Engineer: How does a binder cover an oily helical patch when charged side chains line its rim? That is the problem posed by this target, a restriction endonuclease domain-containing protein from unclassified Gemmatimonadota.

The target sequence is: MSYVLKLRDVIVGRSDLAQRDADRRTAHGAFRPGLGWELVEPIFALLPVGDVDASDEQRSRYRRARDTLALVLYAPNGALVETSRIDITPDAASSTGLTLDVGIVDETFWRR

The starting minibinder, 81 residues long, is: RKKLFLVFKFSKKTMYEMKPYLKKFFSDDDDSDDDFDDEESLVKAFVKLIIKIFPNLGLSFKEVVLDPNGKTFTFYFELLD

The two are predicted to dock like this:
Amino acid sequence: MSYVLKLRDVIVGRSDLAQRDADRRTAHGAFRPGLGWELVEPIFALLPVGDVDASDEQRSRYRRARDTLALVLYAPNGALVETSRIDITPDAASSTGLTLDVGIVDETFWRR
Amino acid sequence: RKKLFLVFKFSKKTMYEMKPYLKKFFSDDDDSDDDFDDEESLVKAFVKLIIKIFPNLGLSFKEVVLDPNGKTFTFYFELLD
């Protein structure tokens, strides 16, 4: 059962978003790249990997570029999931080497 | 203030697989007469695609090179801040 991240009609990738934190209203999971990943990957690479300190300018530039993408998250049933933040980062612990990390403001997602 | 480059890498396979989506990204432009028949036209279409997807970043195309493996194009853009 996969959540689907899209840029317009192109699938950027998928994740199960299996790790959820309702208190912080965040979810993350292994990210499986799709056809559109190569198109957006340079944006997510604007922020340094790991524990490297990023300047305030680098962080601001990253956030502006990321937010310009207007990526849309879809639930397994095809419904749009309202998000506040979408990050895709390298993660050696992930089975794919990447993690999708999302802030989710959609109350339907959090309700049982 | 530092200059920043965005570097996009696409395999030839990925670029050809994306051909059906190129018309959707350009649907309201008058460039619909491109059919992307050859590699050079497809490379040019990807430059236009990247600029159109990120209109608020002020991208300026700099160059495209075929990687030494002969299978991957690397596109260099400068962010105009």
């Amino acid at each position: 059962m996969s959540y689907v991240l899209k840029l317009r009609d192109v699938i950027v990738g998928r994740s199960d978003l299996a790790q959820r934190d309702a208190d912080r209203r965040t979810a993350h999971g292994a990210f499986r790249p799709g056809l559109g990943w190569e198109l957006v990957e340079p944006i997510f690479a604007l922020l340094p990997v790991g524990d490297v300190d990023a300047s305030d300018e680098q962080r601001s530039r990253y956030r502006r570029a990321r937010d310009t993408l207007a990526l849309v998250l879809y639930a397994p049933n095809g419904a749009l999931v309202e998000t506040s933040r979408i990050d895709i980062t390298p993660d050696a612990a992930s089975s794919t080497g990447l993690t999708l990390d999302v802030g989710i403001v959609d109350e339907t997602f959090w309700r049982r | 203030r530092k200059k920043l480059f965005l570097v996009f890498k696409f395999s030839k396979k990925t670029m050809y697989e994306m051909k059906p989506y190129l018309k959707k990204f350009f649907s309201d432009d008058d460039d619909s007469d491109d059919d992307f028949d050859d590699e050079e036209s497809l490379v040019k279409a990807f430059v236009k695609l990247i600029i159109k997807i990120f209109p608020n970043l002020g991208l300026s195309f700099k160059e495209v090179v075929l990687d030494p493996n002969g299978k991957t194009f690397t596109f260099y853009f400068e962010l105009l801040d």

Analyst: It has to bury nonpolar surface without stranding those charges. Every structure and binding outcome here is predicted, not measured. Each candidate is built on and compared with the parent, the best design so far. Residues are the binder's unless assigned to the target.

Engineer: Does L6M with L49E damage binding?

Analyst: It does; predicted binding suffers. Met6 keeps target Pro42 and Ile43 but loses target Leu46, and Glu49 gives up leucine's contact with target Leu39. Either loss of nonpolar contact could be responsible.

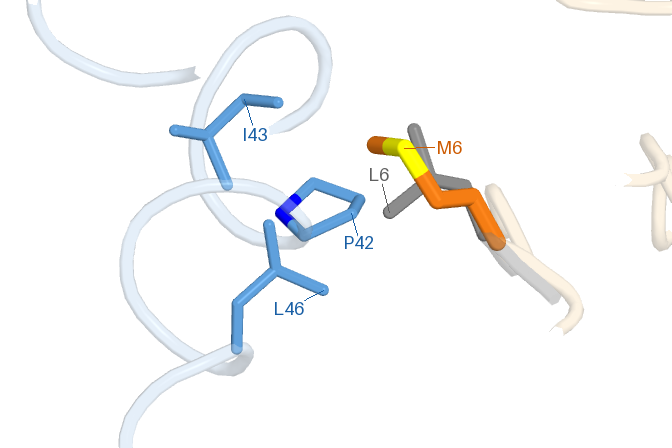
L6M is shown with the old side chain gray, the new one orange, and target Pro42, Ile43 and Leu46 blue. Here and below, any dashes link polar atoms that lie close in one sampled model; only those that persist from model to model count as bonds in the text.

Engineer: Is complex formation favoured or disfavoured by I53W with L57T?

Analyst: Disfavoured, in the model. Trp53 adds target Arg8 and Val10 to its contacts and Thr57 adds target Thr68, but Phe25 loses target Val10. The bulky indole may displace a useful neighbour.

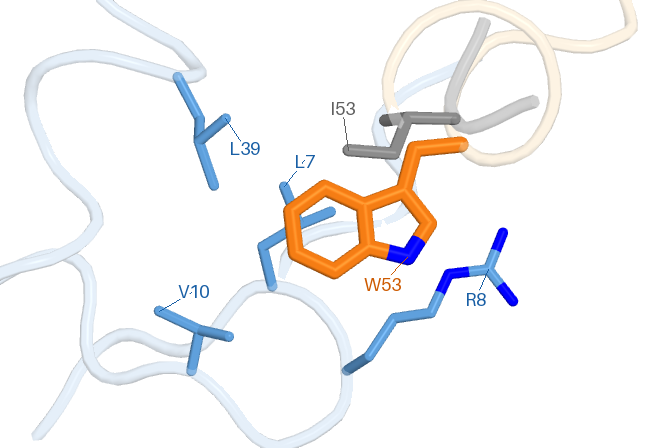
I53W is shown with target Leu7, Arg8, Val10 and Leu39.

Engineer: F10Y with S11K would impair recognition. True?

Analyst: True, and the predicted loss is large. Tyr10 still lies against target Glu38 and Leu39, and Lys11 remains peripheral. Phe8 loses target Leu39, but that hardly explains so steep a fall.

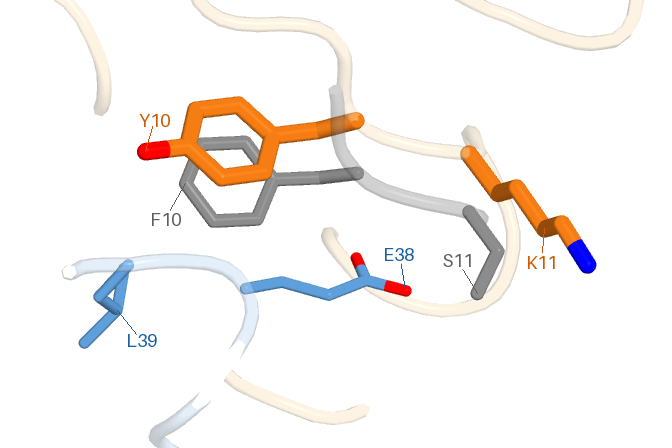
F10Y and S11K appear beside target Glu38 and Leu39.

Engineer: Assess whether R1S with L4V damages binding.

Analyst: It doesn't; predicted binding improves, making this the parent. Val4, on the first strand, keeps target Arg61 but releases target Leu46. Ser1 drops a glancing contact with target Glu57, while Tyr21 gains target Asp9. These contacts offer no clear reason for the gain.

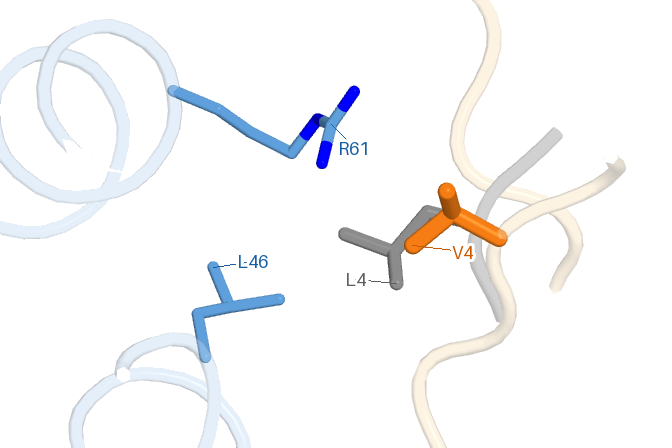
L4V is shown with target Leu46 and Arg61.

Engineer: Do E17Y and M18H favour or disfavour the complex?

Analyst: They are predicted to disfavour it. On the first helix, Tyr17 keeps target Leu35, though Tyr21 loses it. His18 hydrogen-bonds to that leucine's backbone but abandons target Val10 and Leu39, probably a poor exchange for methionine's nonpolar reach.

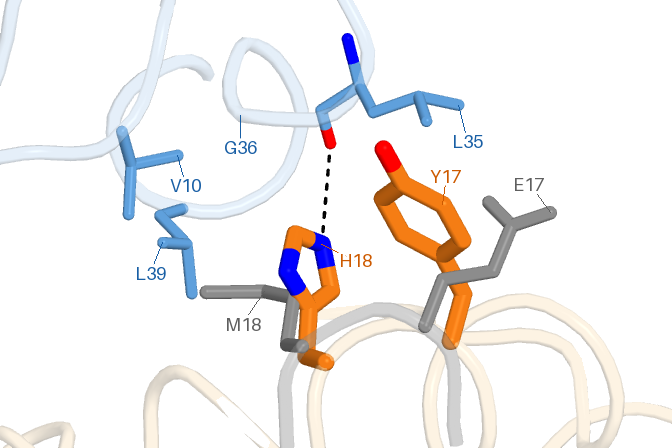
M18H and E17Y appear with target Val10, Leu35 and Leu39.

Engineer: T14I with P55G would impair recognition. True?

Analyst: True, severely: the prediction no longer places the binder reliably. In the parent, Thr14 only grazes target Leu35 and Glu38, and Pro55 makes no lasting contact. Glycine might loosen its loop, but the swaps aren't separated here.

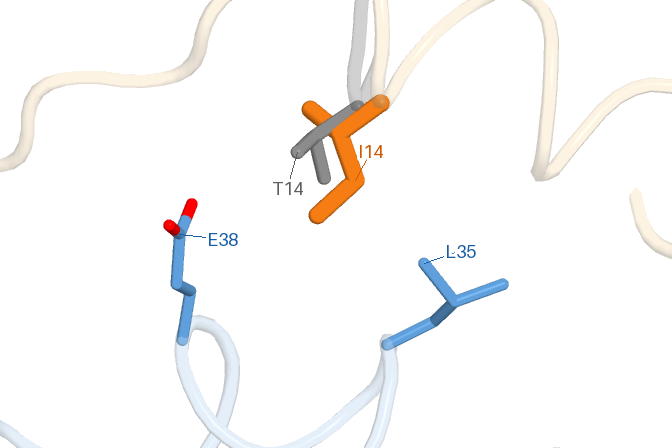
T14I is shown with target Leu35 and Glu38.

Engineer: Does F10K with Y21I damage binding?

Analyst: It doesn't; modelled binding improves, and both swaps carry forward. Phe10 rested against target Glu38 and Leu39, whereas Lys10 forms a salt bridge with that glutamate and a hydrogen bond to its backbone. Ile21 keeps target Val10 and Leu35 while leaving target Asp9. Both plausibly match their surroundings better, though neither earns sole credit.

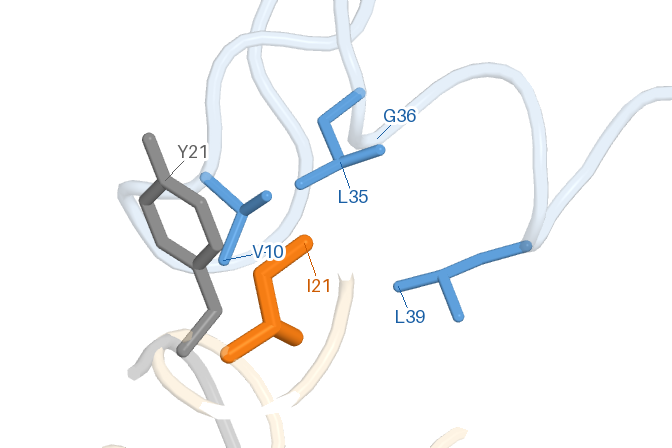
Y21I appears with target Val10, Leu35 and Leu39, the old binder laid onto the new pose.

Engineer: Is the complex favoured or disfavoured by F8W, P20G and F25Y together?

Analyst: Strongly disfavoured, with no dependable predicted arrangement. In the parent, Phe8 covers target Leu39 and Pro42, Phe25 meets target Arg8 and Val10, and Pro20 has no stable partner. Without new contacts to compare, the cause is open.

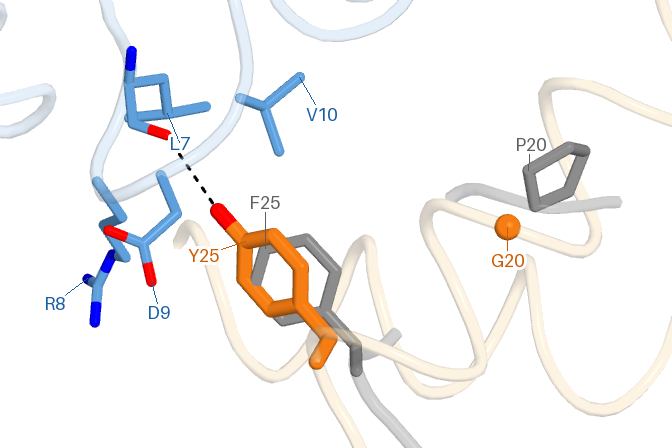
F25Y and P20G appear with target Leu7, Arg8, Asp9 and Val10.

Engineer: F8W with E17R and T74D would impair recognition. True?

Analyst: Not true; predicted recognition improves, and this becomes the parent. Trp8 keeps phenylalanine's contacts, adds target Ile43 and hydrogen-bonds to the backbone of target Glu38 and Leu39. An indole offers both a broad face and a donor, which may suit this spot. Arg17 settles against target Leu35 and Lys10 gains a salt bridge to target Glu41, while Asp74 stays off the interface. The gain belongs to the trio.

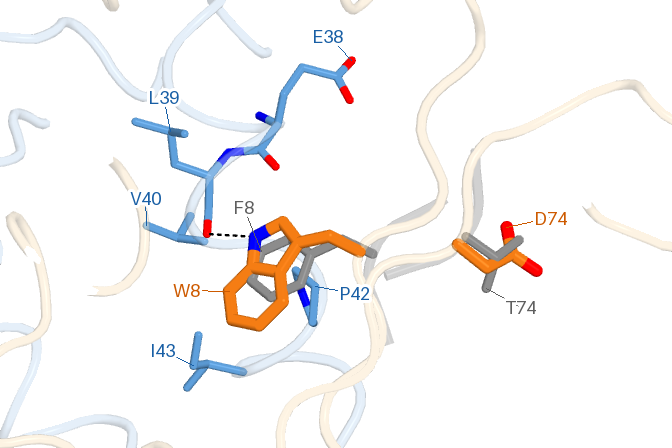
F8W and T74D appear with target Glu38, Leu39, Pro42 and Ile43.

Engineer: Assess whether F25Y with F61Y damages binding.

Analyst: It doesn't; predicted binding is stable, and the parent stays. Tyr25 trades contact with target Val10 for a hydrogen bond to target Asp9, while position 61 remains uninvolved. With Trp8 and Tyr25 both tolerated, suspicion for the earlier collapse falls on P20G, although the background differs.

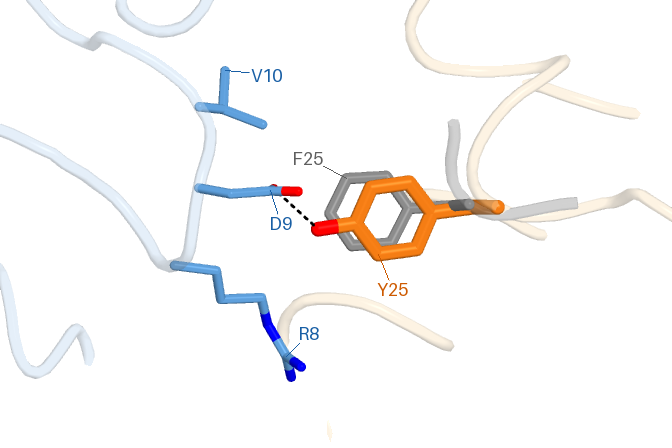
F25Y is shown with target Arg8, Asp9 and Val10.

Engineer: Do M15L and M18F favour or disfavour the complex?

Analyst: Neither, by prediction, so they aren't kept. Phe18 covers target Leu35, Glu38 and Leu39 as methionine does, suggesting that either nonpolar shape serves. Leu15 has no steady partner, and Lys10 loses its bridge to target Glu41.

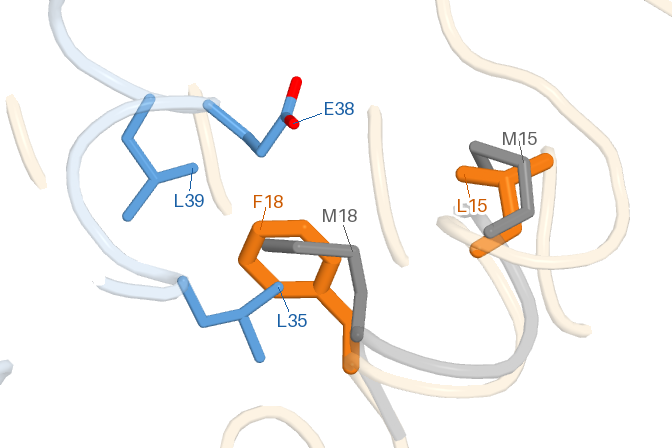
M18F and M15L appear with target Leu35, Glu38 and Leu39.

Engineer: I21V with K24E would impair recognition. True?

Analyst: True, in the model. Val21 retains target Val10 and Leu35, but Glu24 gives up lysine's contact with that valine and puts negative charge near target Asp9. Repulsion is a likely contributor.

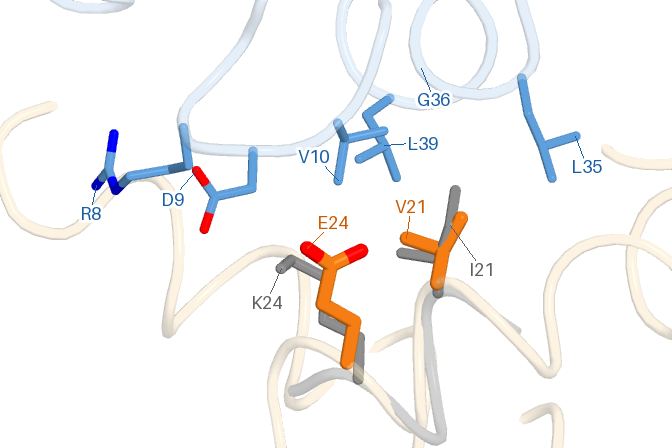
I21V and K24E appear with target Asp9, Val10 and Leu35.

Engineer: Does F54W with L79T damage binding?

Analyst: It does; predicted binding suffers badly. Phe54, in a loop, nestles among target Leu7, Leu39, Val40 and Leu69. Tryptophan loses target Leu7 and Val40 and reaches target Ile43, which Trp8 relinquishes. On the third strand, Thr79 loses target Leu46 and Arg61, so two packing sites change at once.

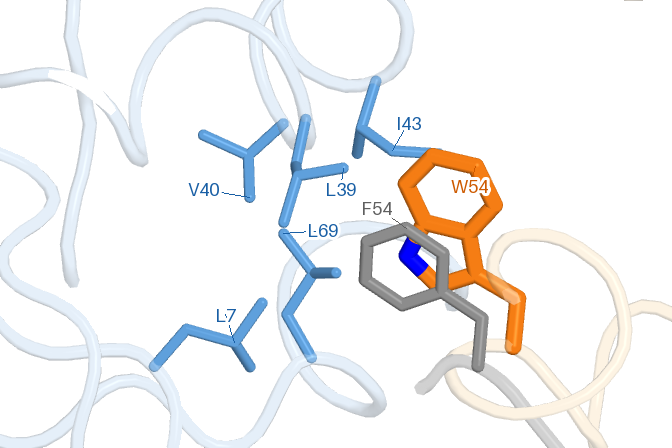
F54W is shown with target Leu7, Leu39, Val40, Ile43 and Leu69.

Engineer: Is complex formation favoured or disfavoured by D35N, L49F and G58P?

Analyst: Disfavoured, as computed. Phe49, on the second helix, presses against target Leu39, which leucine only brushed, but Lys10 loses its hydrogen bond and packing with target Glu38 and its bridge to target Glu41. Neither loop swap makes steady contact, though either could act indirectly.

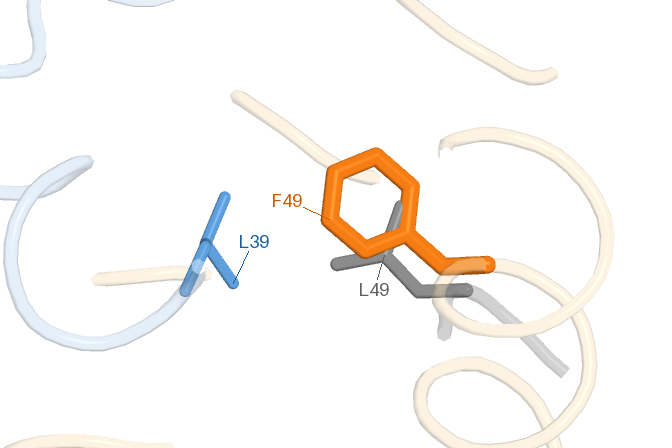
L49F is shown with target Leu39.

Engineer: F36L with N56G would impair recognition. True?

Analyst: Not true; predicted recognition stays steady, and the parent stands. Both loop positions are marginal: Leu36 has no settled contact, and Gly56 skims target Thr68 as asparagine does. Lys24 gains a bridge to target Asp9 while Lys10 loses one to target Glu41.

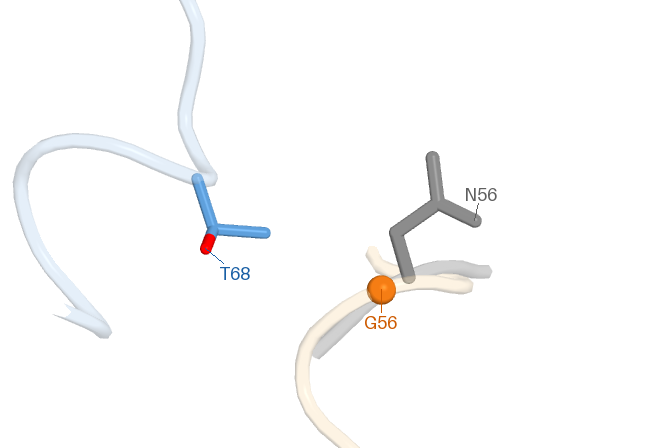
N56G is shown with target Thr68.

Engineer: Assess whether T14I with D81N damages binding.

Analyst: It doesn't; modelled binding is about level, so the parent remains. Ile14 keeps target Glu38. Asn81 forfeits salt bridges to target Arg61 and Arg64, perhaps offset by new contacts from Lys24 and Ile53 to target Arg8. Tolerance of Ile14 here points toward P55G in the earlier pairing.

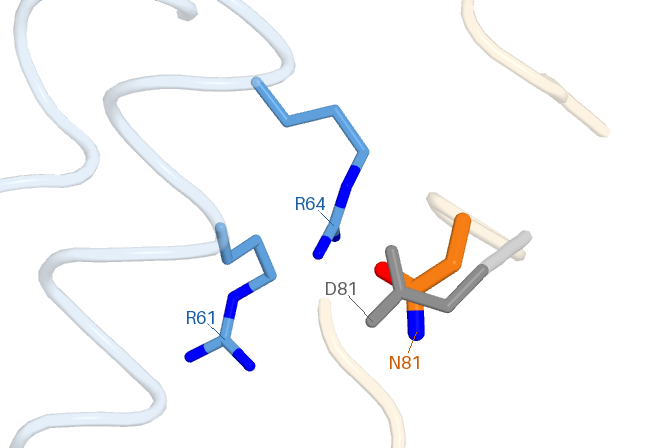
D81N is shown with target Arg61 and Arg64.

Engineer: Do V4E and L79F favour or disfavour the complex?

Analyst: They disfavour it in the prediction, despite a new salt bridge from Glu4 to target Arg61. Phe79 keeps target Leu46 and Arg61, but Trp8 loses target Ile43. The larger side chains may shift how the sheet sits.

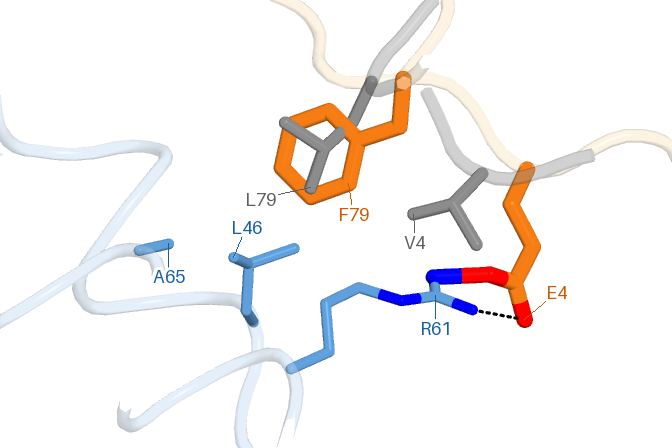
L79F and V4E appear with target Leu46, Arg61 and Ala65.

Engineer: K10E, R17L and L79E would impair recognition. True?

Analyst: True, drastically; no trustworthy bound structure is predicted. Judging from the parent, Glu10 would face target Glu38 and Glu41, turning attraction into repulsion, and Glu79 would bring charge against target Leu46. Leu17 replaces an arginine lying on target Leu35, with unknown effect.

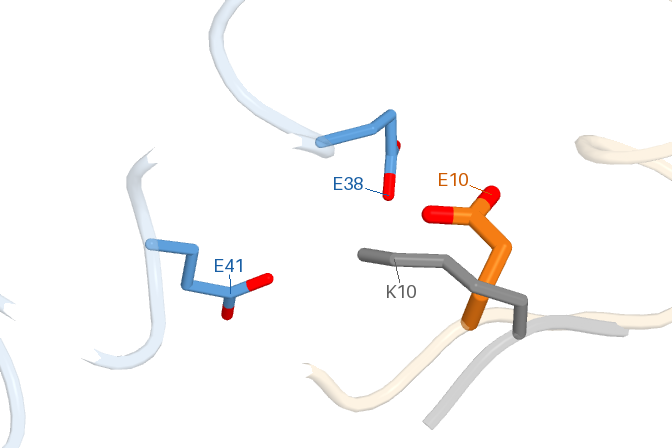
K10E appears with target Glu38 and Glu41, the variant laid onto the earlier design's pose.

Engineer: Do T14V, F54G and D81A damage binding?

Analyst: They do; predicted binding suffers. Val14 keeps target Glu38, but Gly54 loses all the ring's contacts, Ala81 loses its salt bridges, and Leu6 and Trp8 slip off target Ile43. Since other swaps at positions 14 and 81 are tolerated, the missing ring is the likeliest cause.

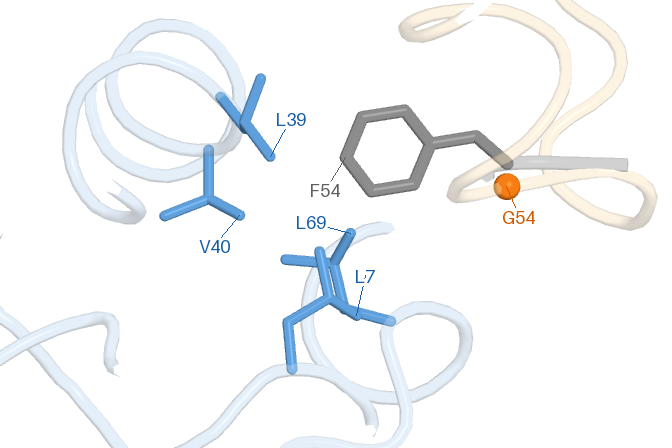
F54G is shown with target Leu7, Leu39, Val40 and Leu69.

Engineer: Which design comes out best overall?

Analyst: The one carrying R1S, L4V, F8W, F10K, E17R, Y21I and T74D. It is predicted to bind far better than the start, with a confidently modelled interface.

Its sequence is: SKKVFLVWKKSKKTMYRMKPILKKFFSDDDDSDDDFDDEESLVKAFVKLIIKIFPNLGLSFKEVVLDPNGKTFDFYFELLD

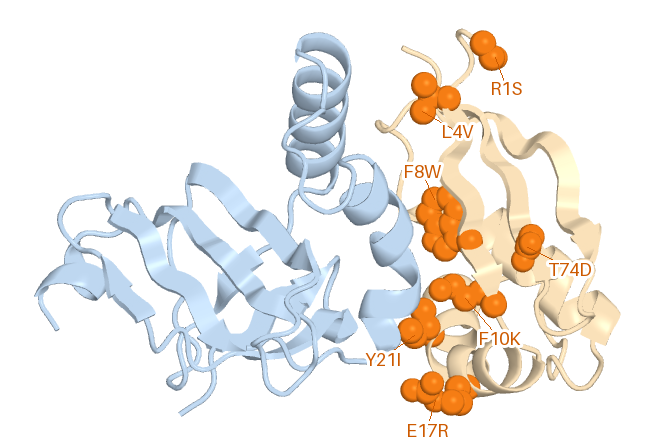
The whole final complex has the target pale blue and the binder pale orange, with side chains that differ from the start as orange spheres.

Engineer: What does this target want from a binder?

Analyst: The predictions favour a nonpolar centre, with Leu6 and Trp8 covering target Leu39, Pro42, Ile43 and Leu46, and the tryptophan also bonding to backbone. Around it they favour Phe54 among target Leu7, Val40 and Leu69, Leu79 against target Leu46, and a compact Val4 beside target Arg61. Near target Leu35, they favour Ile21 and either methionine or phenylalanine at binder position 18.

At the rim, they favour Lys10 facing target Glu38 and Glu41, whereas the salt bridges from Asp81 appear dispensable. They disfavour candidates with acids at binder positions 10 and 24, polar residues at 18 and 79, or tryptophan or glycine at 54, and those replacing Pro20 or Pro55 with glycine. Because the swaps come in groups, each preference is an inference, and an added contact is best judged alongside what its neighbours lose.